The target is an Hpt domain-containing protein from Victivallis.

Target sequence: MKEMIVAYIRDNMGLDEEFAGELIDDYRSTITEYIGKAHAAIEASDAAEMRRIGHTIKGFSANIGAEPVRVLGLKLQEAGEAGDVAAGSGLVEEIEGAISAL

Starting nanobody, numbered sequentially along its chain: EVQLQESGGGLVQAGGSLRLSCAASGSLSSRSIMGWYRQAPGKQREVVAVILLSGRIVYVDSVKGRFTISRDNAKNTVYLQMNSLKPEDTAVYYCNVKDSDTGRLGEWGKGTLVTVSS

Predicted starting complex, target first:
Amino acid sequence: MKEMIVAYIRDNMGLDEEFAGELIDDYRSTITEYIGKAHAAIEASDAAEMRRIGHTIKGFSANIGAEPVRVLGLKLQEAGEAGDVAAGSGLVEEIEGAISAL
Amino acid sequence: EVQLQESGGGLVQAGGSLRLSCAASGSLSSRSIMGWYRQAPGKQREVVAVILLSGRIVYVDSVKGRFTISRDNAKNTVYLQMNSLKPEDTAVYYCNVKDSDTGRLGEWGKGTLVTVSS
């Protein structure tokens, strides 16, 4: 995933690899914060908050070209729209795994 | 889709200052990467300053300490304060904001020309 993000940042933003490192570090920290919020929303059975968090993760991921996480964020948003909080735990775990590889 | 219009460019002597404005047609998202870019004659468009997803700001080295990017969400406006201008800062300046859903940069506007005379 990291190489895909670097290529996206270079090709779509015109930024070099050093600048891309700043964006990736910022992205990793930001998604980690939202992973925590997602866990809290799931614990509280708050489907509306889970939907909002899914939408946010999707948007952050689209901004830097993190397509695998964008798809997971969309699925989390859709699960929240459906009121399916139970589906959220597995999705958040997948997002954590993807972020840990950055 | 957010439409953007740049203004505030002009002719200025080296050492002078300018403030550029970027007016957005819709609400600016606090969760989108936004920034200022520039294109000098015969060169590719390059980043100048970017507000990151967290709100942190990154500048290209050549403008650090001289340029300041900011935004006013109530006015849907992004600014670039340019101080201690140099002839090499001469370029057409553009703002852009990434779409919060697709992550793609918006349509480039006409930009605003900054000419710094020696």
């Amino acid at each position: 995933m990291k190489e895909m993000i670097v290529a996206y940042i270079r090709d779509n933003m015109g930024l070099d690899e050093e600048f891309a490192g700043e964006l990736i570090d910022d992205y990793r920290s930001t998604i980690t914060e939202y992973i925590g919020k997602a866990h809290a929303a799931i614990e509280a059975s708050d489907a509306a908050e889970m939907r909002r968090i899914g939408h946010t993760i999707k948007g952050f991921s689209a901004n830097i070209g993190a397509e695998p996480v964008r798809v997971l964020g969309l699925k989390l948003q859709e699960a929240g729209e459906a009121g399916d909080v139970a589906a959220g735990s597995g999705l958040v775990e997948e997002i954590e795994g993807a972020i840990s590889a950055l | 889709e957010v439409q953007l219009q740049e203004s505030g460019g002009g002719l200025v002597q080296a050492g002078g200052s300018l403030r550029l404005s970027c007016a957005a047609s819709g609400s600016l998202s606090s969760r989108s990467i936004m920034g200022w870019y520039r294109q000098a004659p015969g060169k590719q468009r390059e980043v100048v300053a970017v507000i990151l997803l967290s709100g942190r700001i990154v500048y290209v080295d050549s403008v650090k300490g001289r340029f300041t990017i900011s935004r006013d969400n109530a006015k849907n406006t992004v600014y670039l304060q340019m101080n201690s201008l140099k002839p090499e800062d001469t370029a057409v300046y553009y703002c852009n904001v990434k779409d919060s859903d697709t992550g793609r940069l918006g349509e480039w506007g006409k930009g605003t020309l900054v000419t710094v005379s020696s």

All structures and effects on binding described here are computed predictions, with no laboratory measurement behind them.

The first mutant combines I33→V and L53→G. Binder I33, in CDR1, rests against target M13 and N63, and L53, in CDR2, against target F60 and N63; their backbones hydrogen-bond to target N63 and D26, respectively. Can you tell me what the pair does to affinity?

Result: It lowers predicted affinity, and the starting design remains the incumbent, our best so far. No reliable binding arrangement emerges. Both replacements trim hydrophobic side chains, so lost packing is a plausible cause.

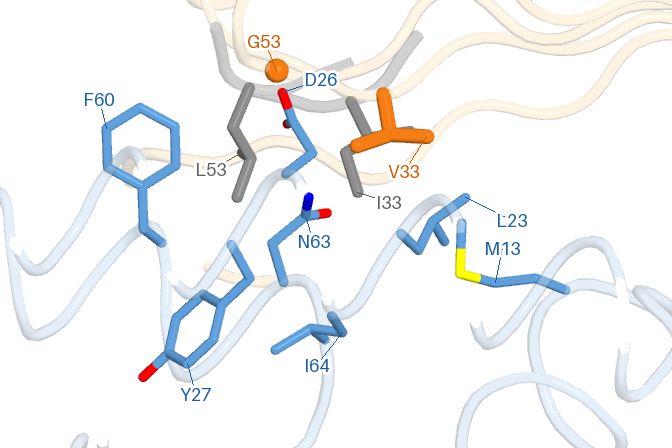
I33→V and L53→G near target M13, D26, F60 and N63, with old side chains gray, new ones orange and target residues blue. Only one of the repeated predictions is pictured each time, with dashes for its possible hydrogen bonds; a bond that most other predictions lack is treated as absent in the text.

Binder L52, in CDR2, lies against target L23 and D26. Is it correct to say that L52→H outperforms the incumbent?

Result: No; it is predicted to bind far worse, and cannot be placed on the target with confidence. A polar, rigid imidazole probably fits poorly where leucine meets another hydrophobic side chain.

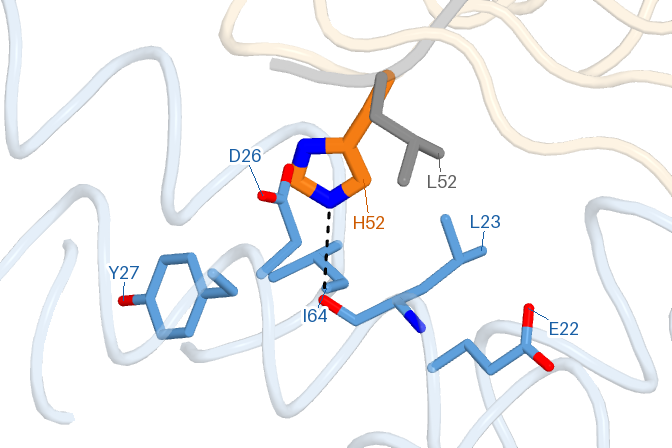
L52→H beside target E22, L23, D26 and Y27.

L53→I changes the shape of the binder leucine that touches target F60 and N63 and bonds through its backbone to D26. What does it do to the strength of the complex?

Result: Nothing notable in the prediction, so leucine stays. Isoleucine lacks the backbone bond but contacts target Y27, T30, F60 and N63, suggesting that its hydrophobic packing makes up the difference.

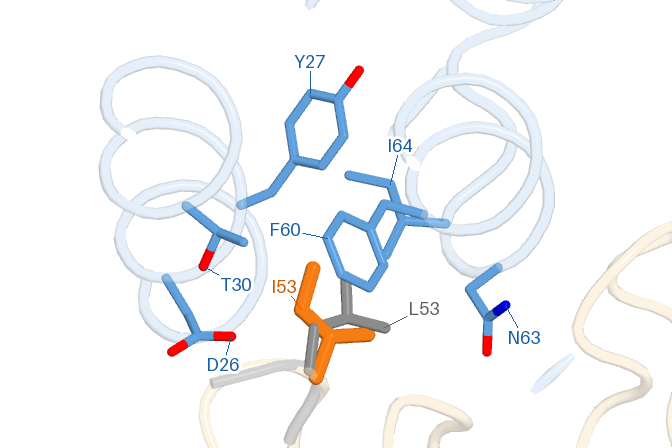
L53→I among target Y27, T30, F60 and N63.

Now take R31→K with S54→R. Binder R31, in CDR1, hydrogen-bonds to target Y34 and leans on T56 and F60, while binder S54, in CDR2, bonds to target D26 through backbone and side chain. Does the pair leave binding unchanged?

Result: No, predicted binding goes down, with no dependable pose to inspect. Lysine has less reach than arginine, and position 54 loses its small hydroxyl side chain; either could matter.

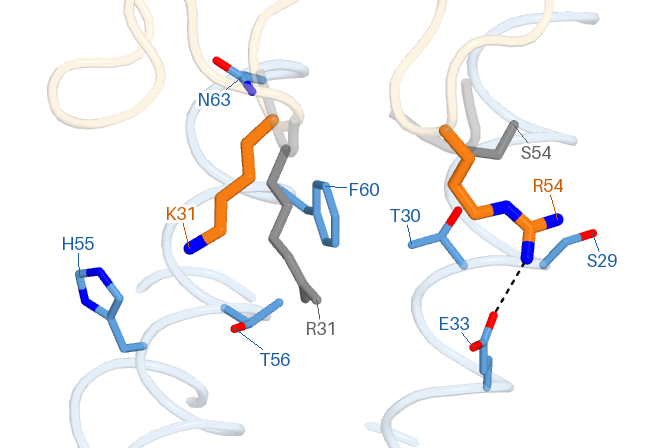
R31→K and S54→R with target T30, E33, T56 and F60.

Binder S100, in CDR3, only grazes target G59 and N63. Can you tell me what S100→D does to affinity?

Result: It leaves predicted affinity about the same and is not kept. Aspartate is just as peripheral, which may be why its charge is tolerated. Binder R31 loses its bond to target Y34 at no evident cost.

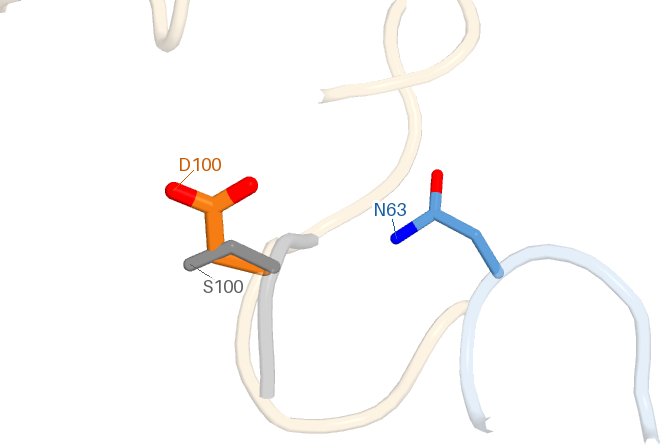
S100→D beside target N63.

L53→T puts threonine in place of the binder leucine that meets target D26, F60 and N63. Does this mutant outperform the incumbent?

Result: It does not; modelled binding is weaker and the pose uncertain. Threonine branches like the tolerated isoleucine but is smaller and polar, so this partly aromatic patch seems to prefer a substantial hydrophobic side chain.

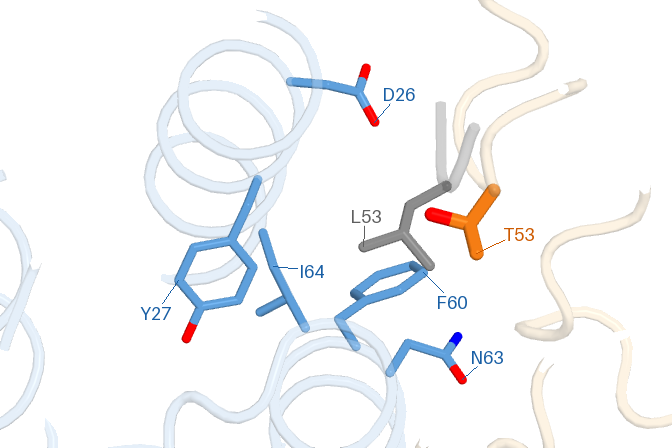
L53→T near target D26, Y27, F60 and N63.

Next come Y59→F and S100→T. Binder Y59, in CDR2, just brushes target F19, as binder S100 does target G59 and N63. What do these replacements do to the strength of the complex?

Result: Nothing notable is predicted, and the incumbent stands. Both contacts remain faint, with T100 also skimming target A62, while binder R31 lets go of target Y34 and T56. Conservative changes at the rim appear to matter little.

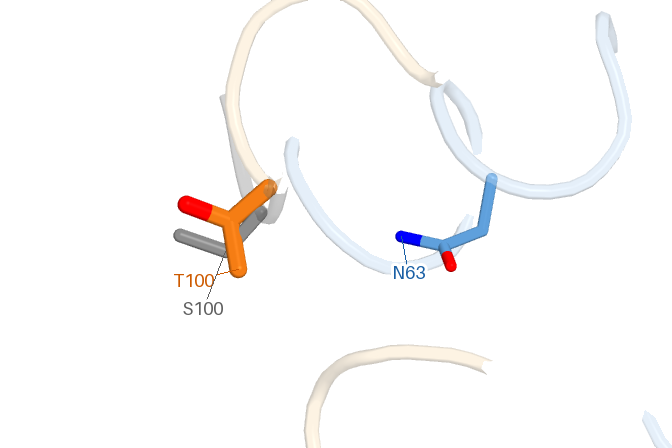
S100→T beside target N63.

S54→T adds a methyl group to the binder serine that hydrogen-bonds to target D26. Does it leave binding unchanged?

Result: No, computed binding goes down. Threonine keeps the bonds and even packs against D26, but binder L52 loses target L23, binder R31 loses target T56, and binder I33 loses its backbone bond to target N63. The added branch may nudge neighbouring residues out of place.

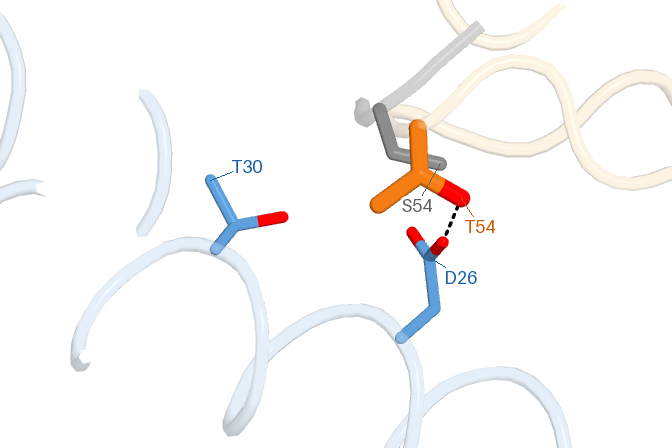
S54→T next to target D26 and T30.

Consider V58→L with S100→G. Binder V58, in CDR2, sits on target F19, and binder S100 hardly reaches target G59 and N63. Can you tell me what happens to affinity?

Result: Predicted affinity rises greatly, and this mutant becomes the incumbent. L58 spans target F19 and E22, while G100 stays marginal. Binder R31 trades its bond to target Y34 for contact with G59 and a backbone bond to N63. Leucine's reach or glycine's flexibility could be responsible; this pair alone cannot separate them.

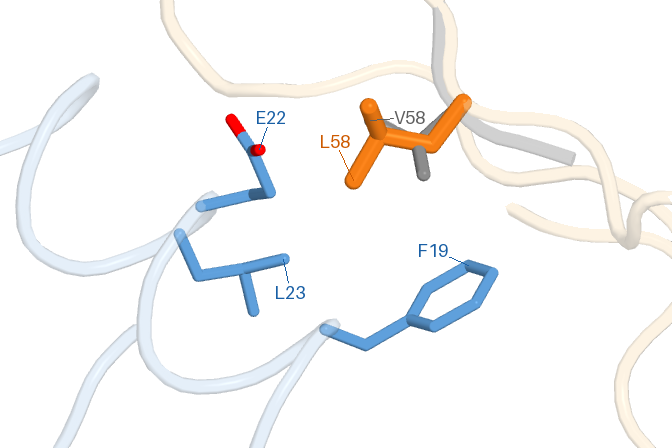
V58→L beside target F19, E22 and L23.

Binder R31 now lies along target T56, G59 and F60, its backbone bonded to N63. Is it correct to say that R31→L outperforms the incumbent?

Result: No; it is predicted to underperform by a wide margin. Leucine retains those contacts except G59, but binder I33 and D99 lose their backbone bonds to target N63. Binder K98 gains contact with target Y8, while binder D61 approaches the like-charged target E18. The cost may lie in these wider shifts.

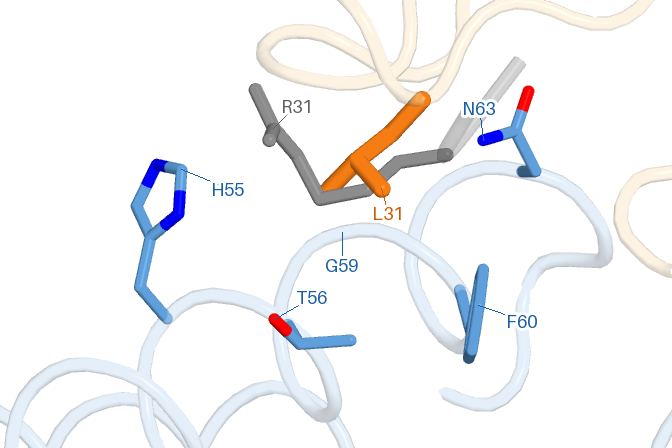
R31→L with target T56, G59, F60 and N63.

Binder G103, in CDR3, makes a backbone hydrogen bond to target Y8. What does G103→W do to the strength of the complex?

Result: It weakens the modelled complex. Tryptophan finds no lasting partner, and target N63 loses its bond to binder I33 and its packing with K98. New contacts, from binder I33 to target L23 and binder Y37 to target M13 and L15, do not compensate. The bulky ring probably shifts how the nanobody sits.

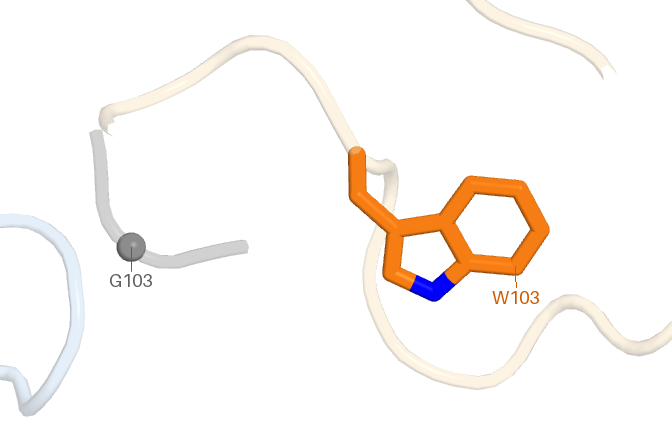
G103→W, with the old binder overlaid on the new pose and no target residue near enough to draw.

R31→A cuts back the binder arginine that contacts target T56, G59, F60 and N63. Does it leave binding unchanged?

Result: No, predicted binding falls sharply. Alanine touches only target F60. As with leucine here, the backbone bond from binder D99 to target N63 disappears, hinting that part of the damage is indirect.

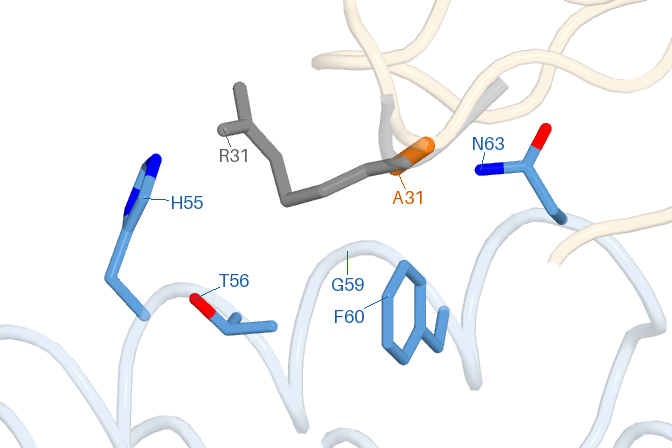
R31→A with target T56, G59, F60 and N63.

Two CDR2 replacements come together, V50→I and S54→R. In the incumbent, V50 lightly touches target L15 and S54 hydrogen-bonds to target D26. Can you tell me what they do to affinity?

Result: They lower predicted affinity. I50 packs against target L15 and F19, and R54 leaves D26 for target T30 and a salt bridge with E33. Binder I33 and D99 lose their backbone bonds to target N63, and binder R31 loses target G59. The new contacts probably fail to repay the lost hydrogen bonds, though neither replacement is tested alone.

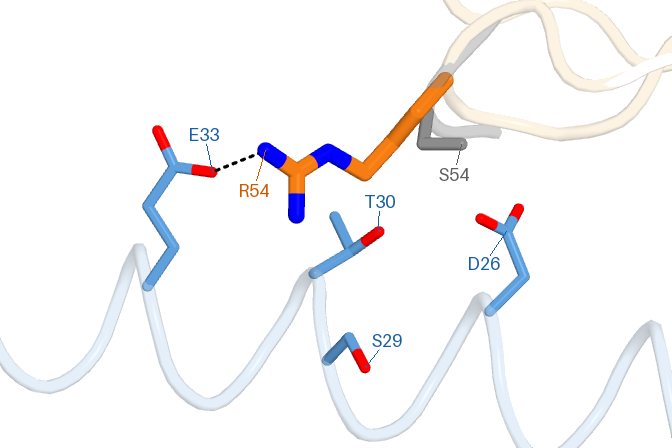
S54→R near target D26, S29, T30 and E33.

Binder M34, in CDR1, has no consistent contact with the target. Would you say that M34→A outperforms the incumbent?

Result: Yes; it is predicted to bind better and becomes the incumbent. Alanine makes no steady contact either, and binder R31 loses target G59 and its backbone bond to N63. The contacts do not explain this gain.

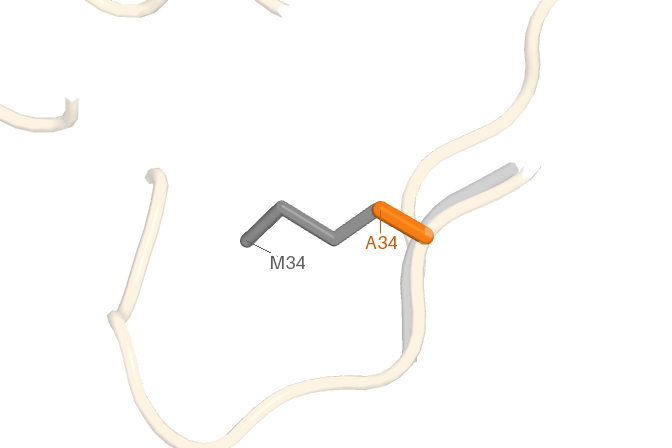
M34→A, with no target residue close enough to show.

In CDR3, binder T102 skims target A62, and binder L105 rests on target N12. What do T102→A and L105→V together do to the strength of the complex?

Result: They weaken it in the prediction. Neither shorter side chain holds on to the target. Binder I33 moves from target N63 toward L23, and binder V50 loses target L15, although binder Y37 gains target M13 and L15. Shortening these residues may remove a support at the edge of the interface.

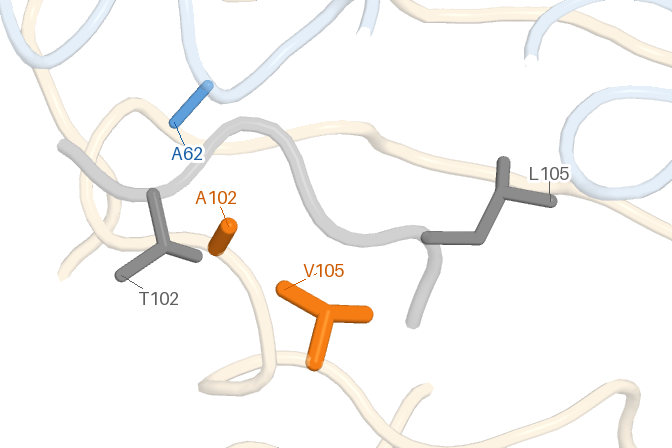
T102→A and L105→V with target A62, the old binder overlaid on the new pose.

Now take R56→F with D99→N. Binder R56, in CDR2, forms a salt bridge with target E22, and binder D99, in CDR3, bonds through its backbone to target N63. Does the pair leave binding unchanged?

Result: No, computed binding drops steeply, and no trustworthy pose remains. Phenylalanine cannot form the salt bridge, and asparagine might alter the CDR3 loop, but their shares of the loss are unknown.

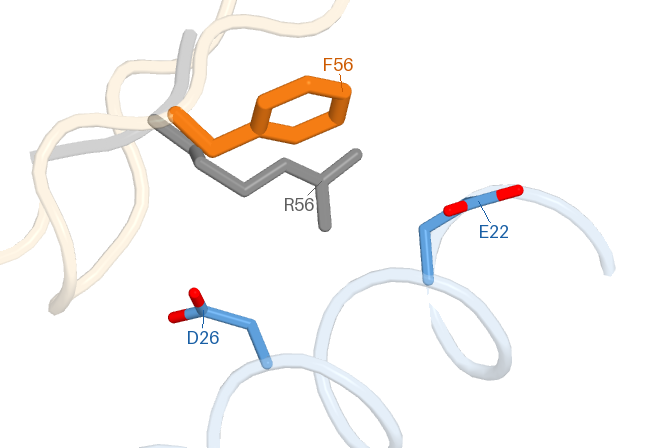
R56→F beside target E22 and D26.

L58→V restores the original valine where binder L58 covers target F19 and E22. Can you tell me what it does to affinity?

Result: It lowers predicted affinity greatly, so leucine stays. Valine still touches both residues, but binder K98 loses a hydrogen bond to target N12. Because G100 is retained, this mutant shows that leucine itself matters, perhaps because its longer side chain fills the space more snugly.

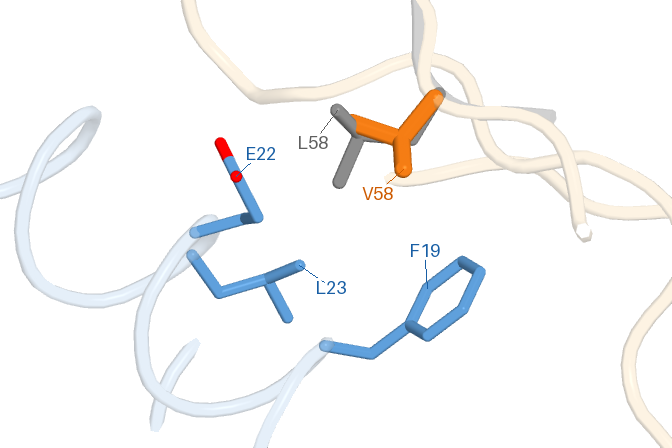
L58→V beside target F19, E22 and L23.

In the incumbent, binder R31 hydrogen-bonds to target Y34 and touches F60. Is it correct to say that R31→V binds the target better?

Result: Yes; it is predicted to outperform the incumbent and replaces it. Valine has no stable target contact, but binder S32 now bonds to target N63, binder I33 reaches target L23, and binder Y37 bonds to the backbone of target M13. The backbone bonds from binder I33 and G103 are lost. Unlike leucine and alanine, valine preserves the bond from binder D99 to target N63, which may help; those mutants lacked M34→A, however, so the comparison is imperfect.

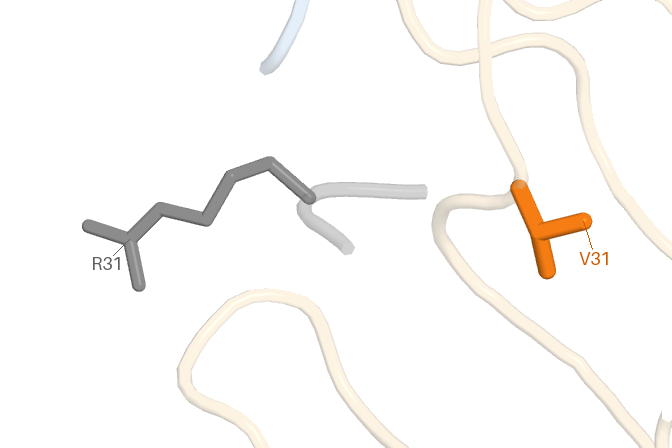
R31→V, with the old binder overlaid on the new pose and no target residue within drawing distance.

The best design overall carries R31→V, M34→A, V58→L and S100→G. It has a confidently modelled interface and is predicted to bind far better than the starting nanobody.

Final sequence: EVQLQESGGGLVQAGGSLRLSCAASGSLSSVSIAGWYRQAPGKQREVVAVILLSGRILYVDSVKGRFTISRDNAKNTVYLQMNSLKPEDTAVYYCNVKDGDTGRLGEWGKGTLVTVSS

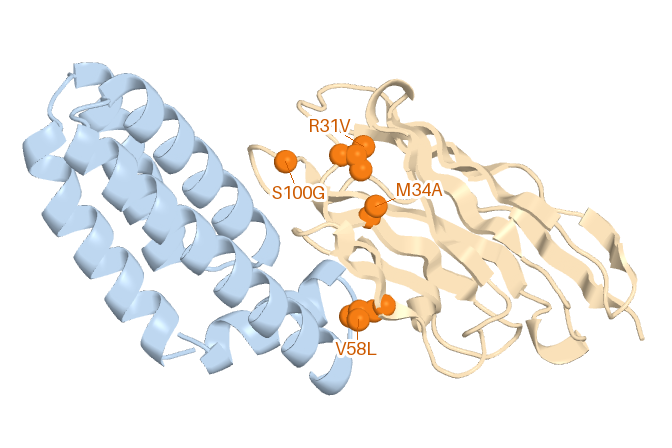
The final complex, with the target pale blue, the binder pale orange and side chains that differ from the start as orange spheres.

What, then, does this target want? The predictions favor a hydrophobic binder surface in which I33, V47, V50, L52 and L58 cover target M13, L15, F19 and L23, with leucine strongly preferred to valine at 58. Binder position 53 takes leucine or isoleucine against target Y27 and F60. Polar contacts surround this surface: a small serine at 54 for target D26, R56 for target E22, K98 for target Y8 and N12, and S32 and the D99 backbone for target N63.

The predictions disfavor histidine at binder position 52, threonine at 53 or 54, and tryptophan at 103, as well as the paired replacements that remove S54, R56 or L105. Position 100 is tolerant. Alanine at 34, and valine at 31 alongside it, help without steady target contact, so judge each replacement by what happens across the whole interface.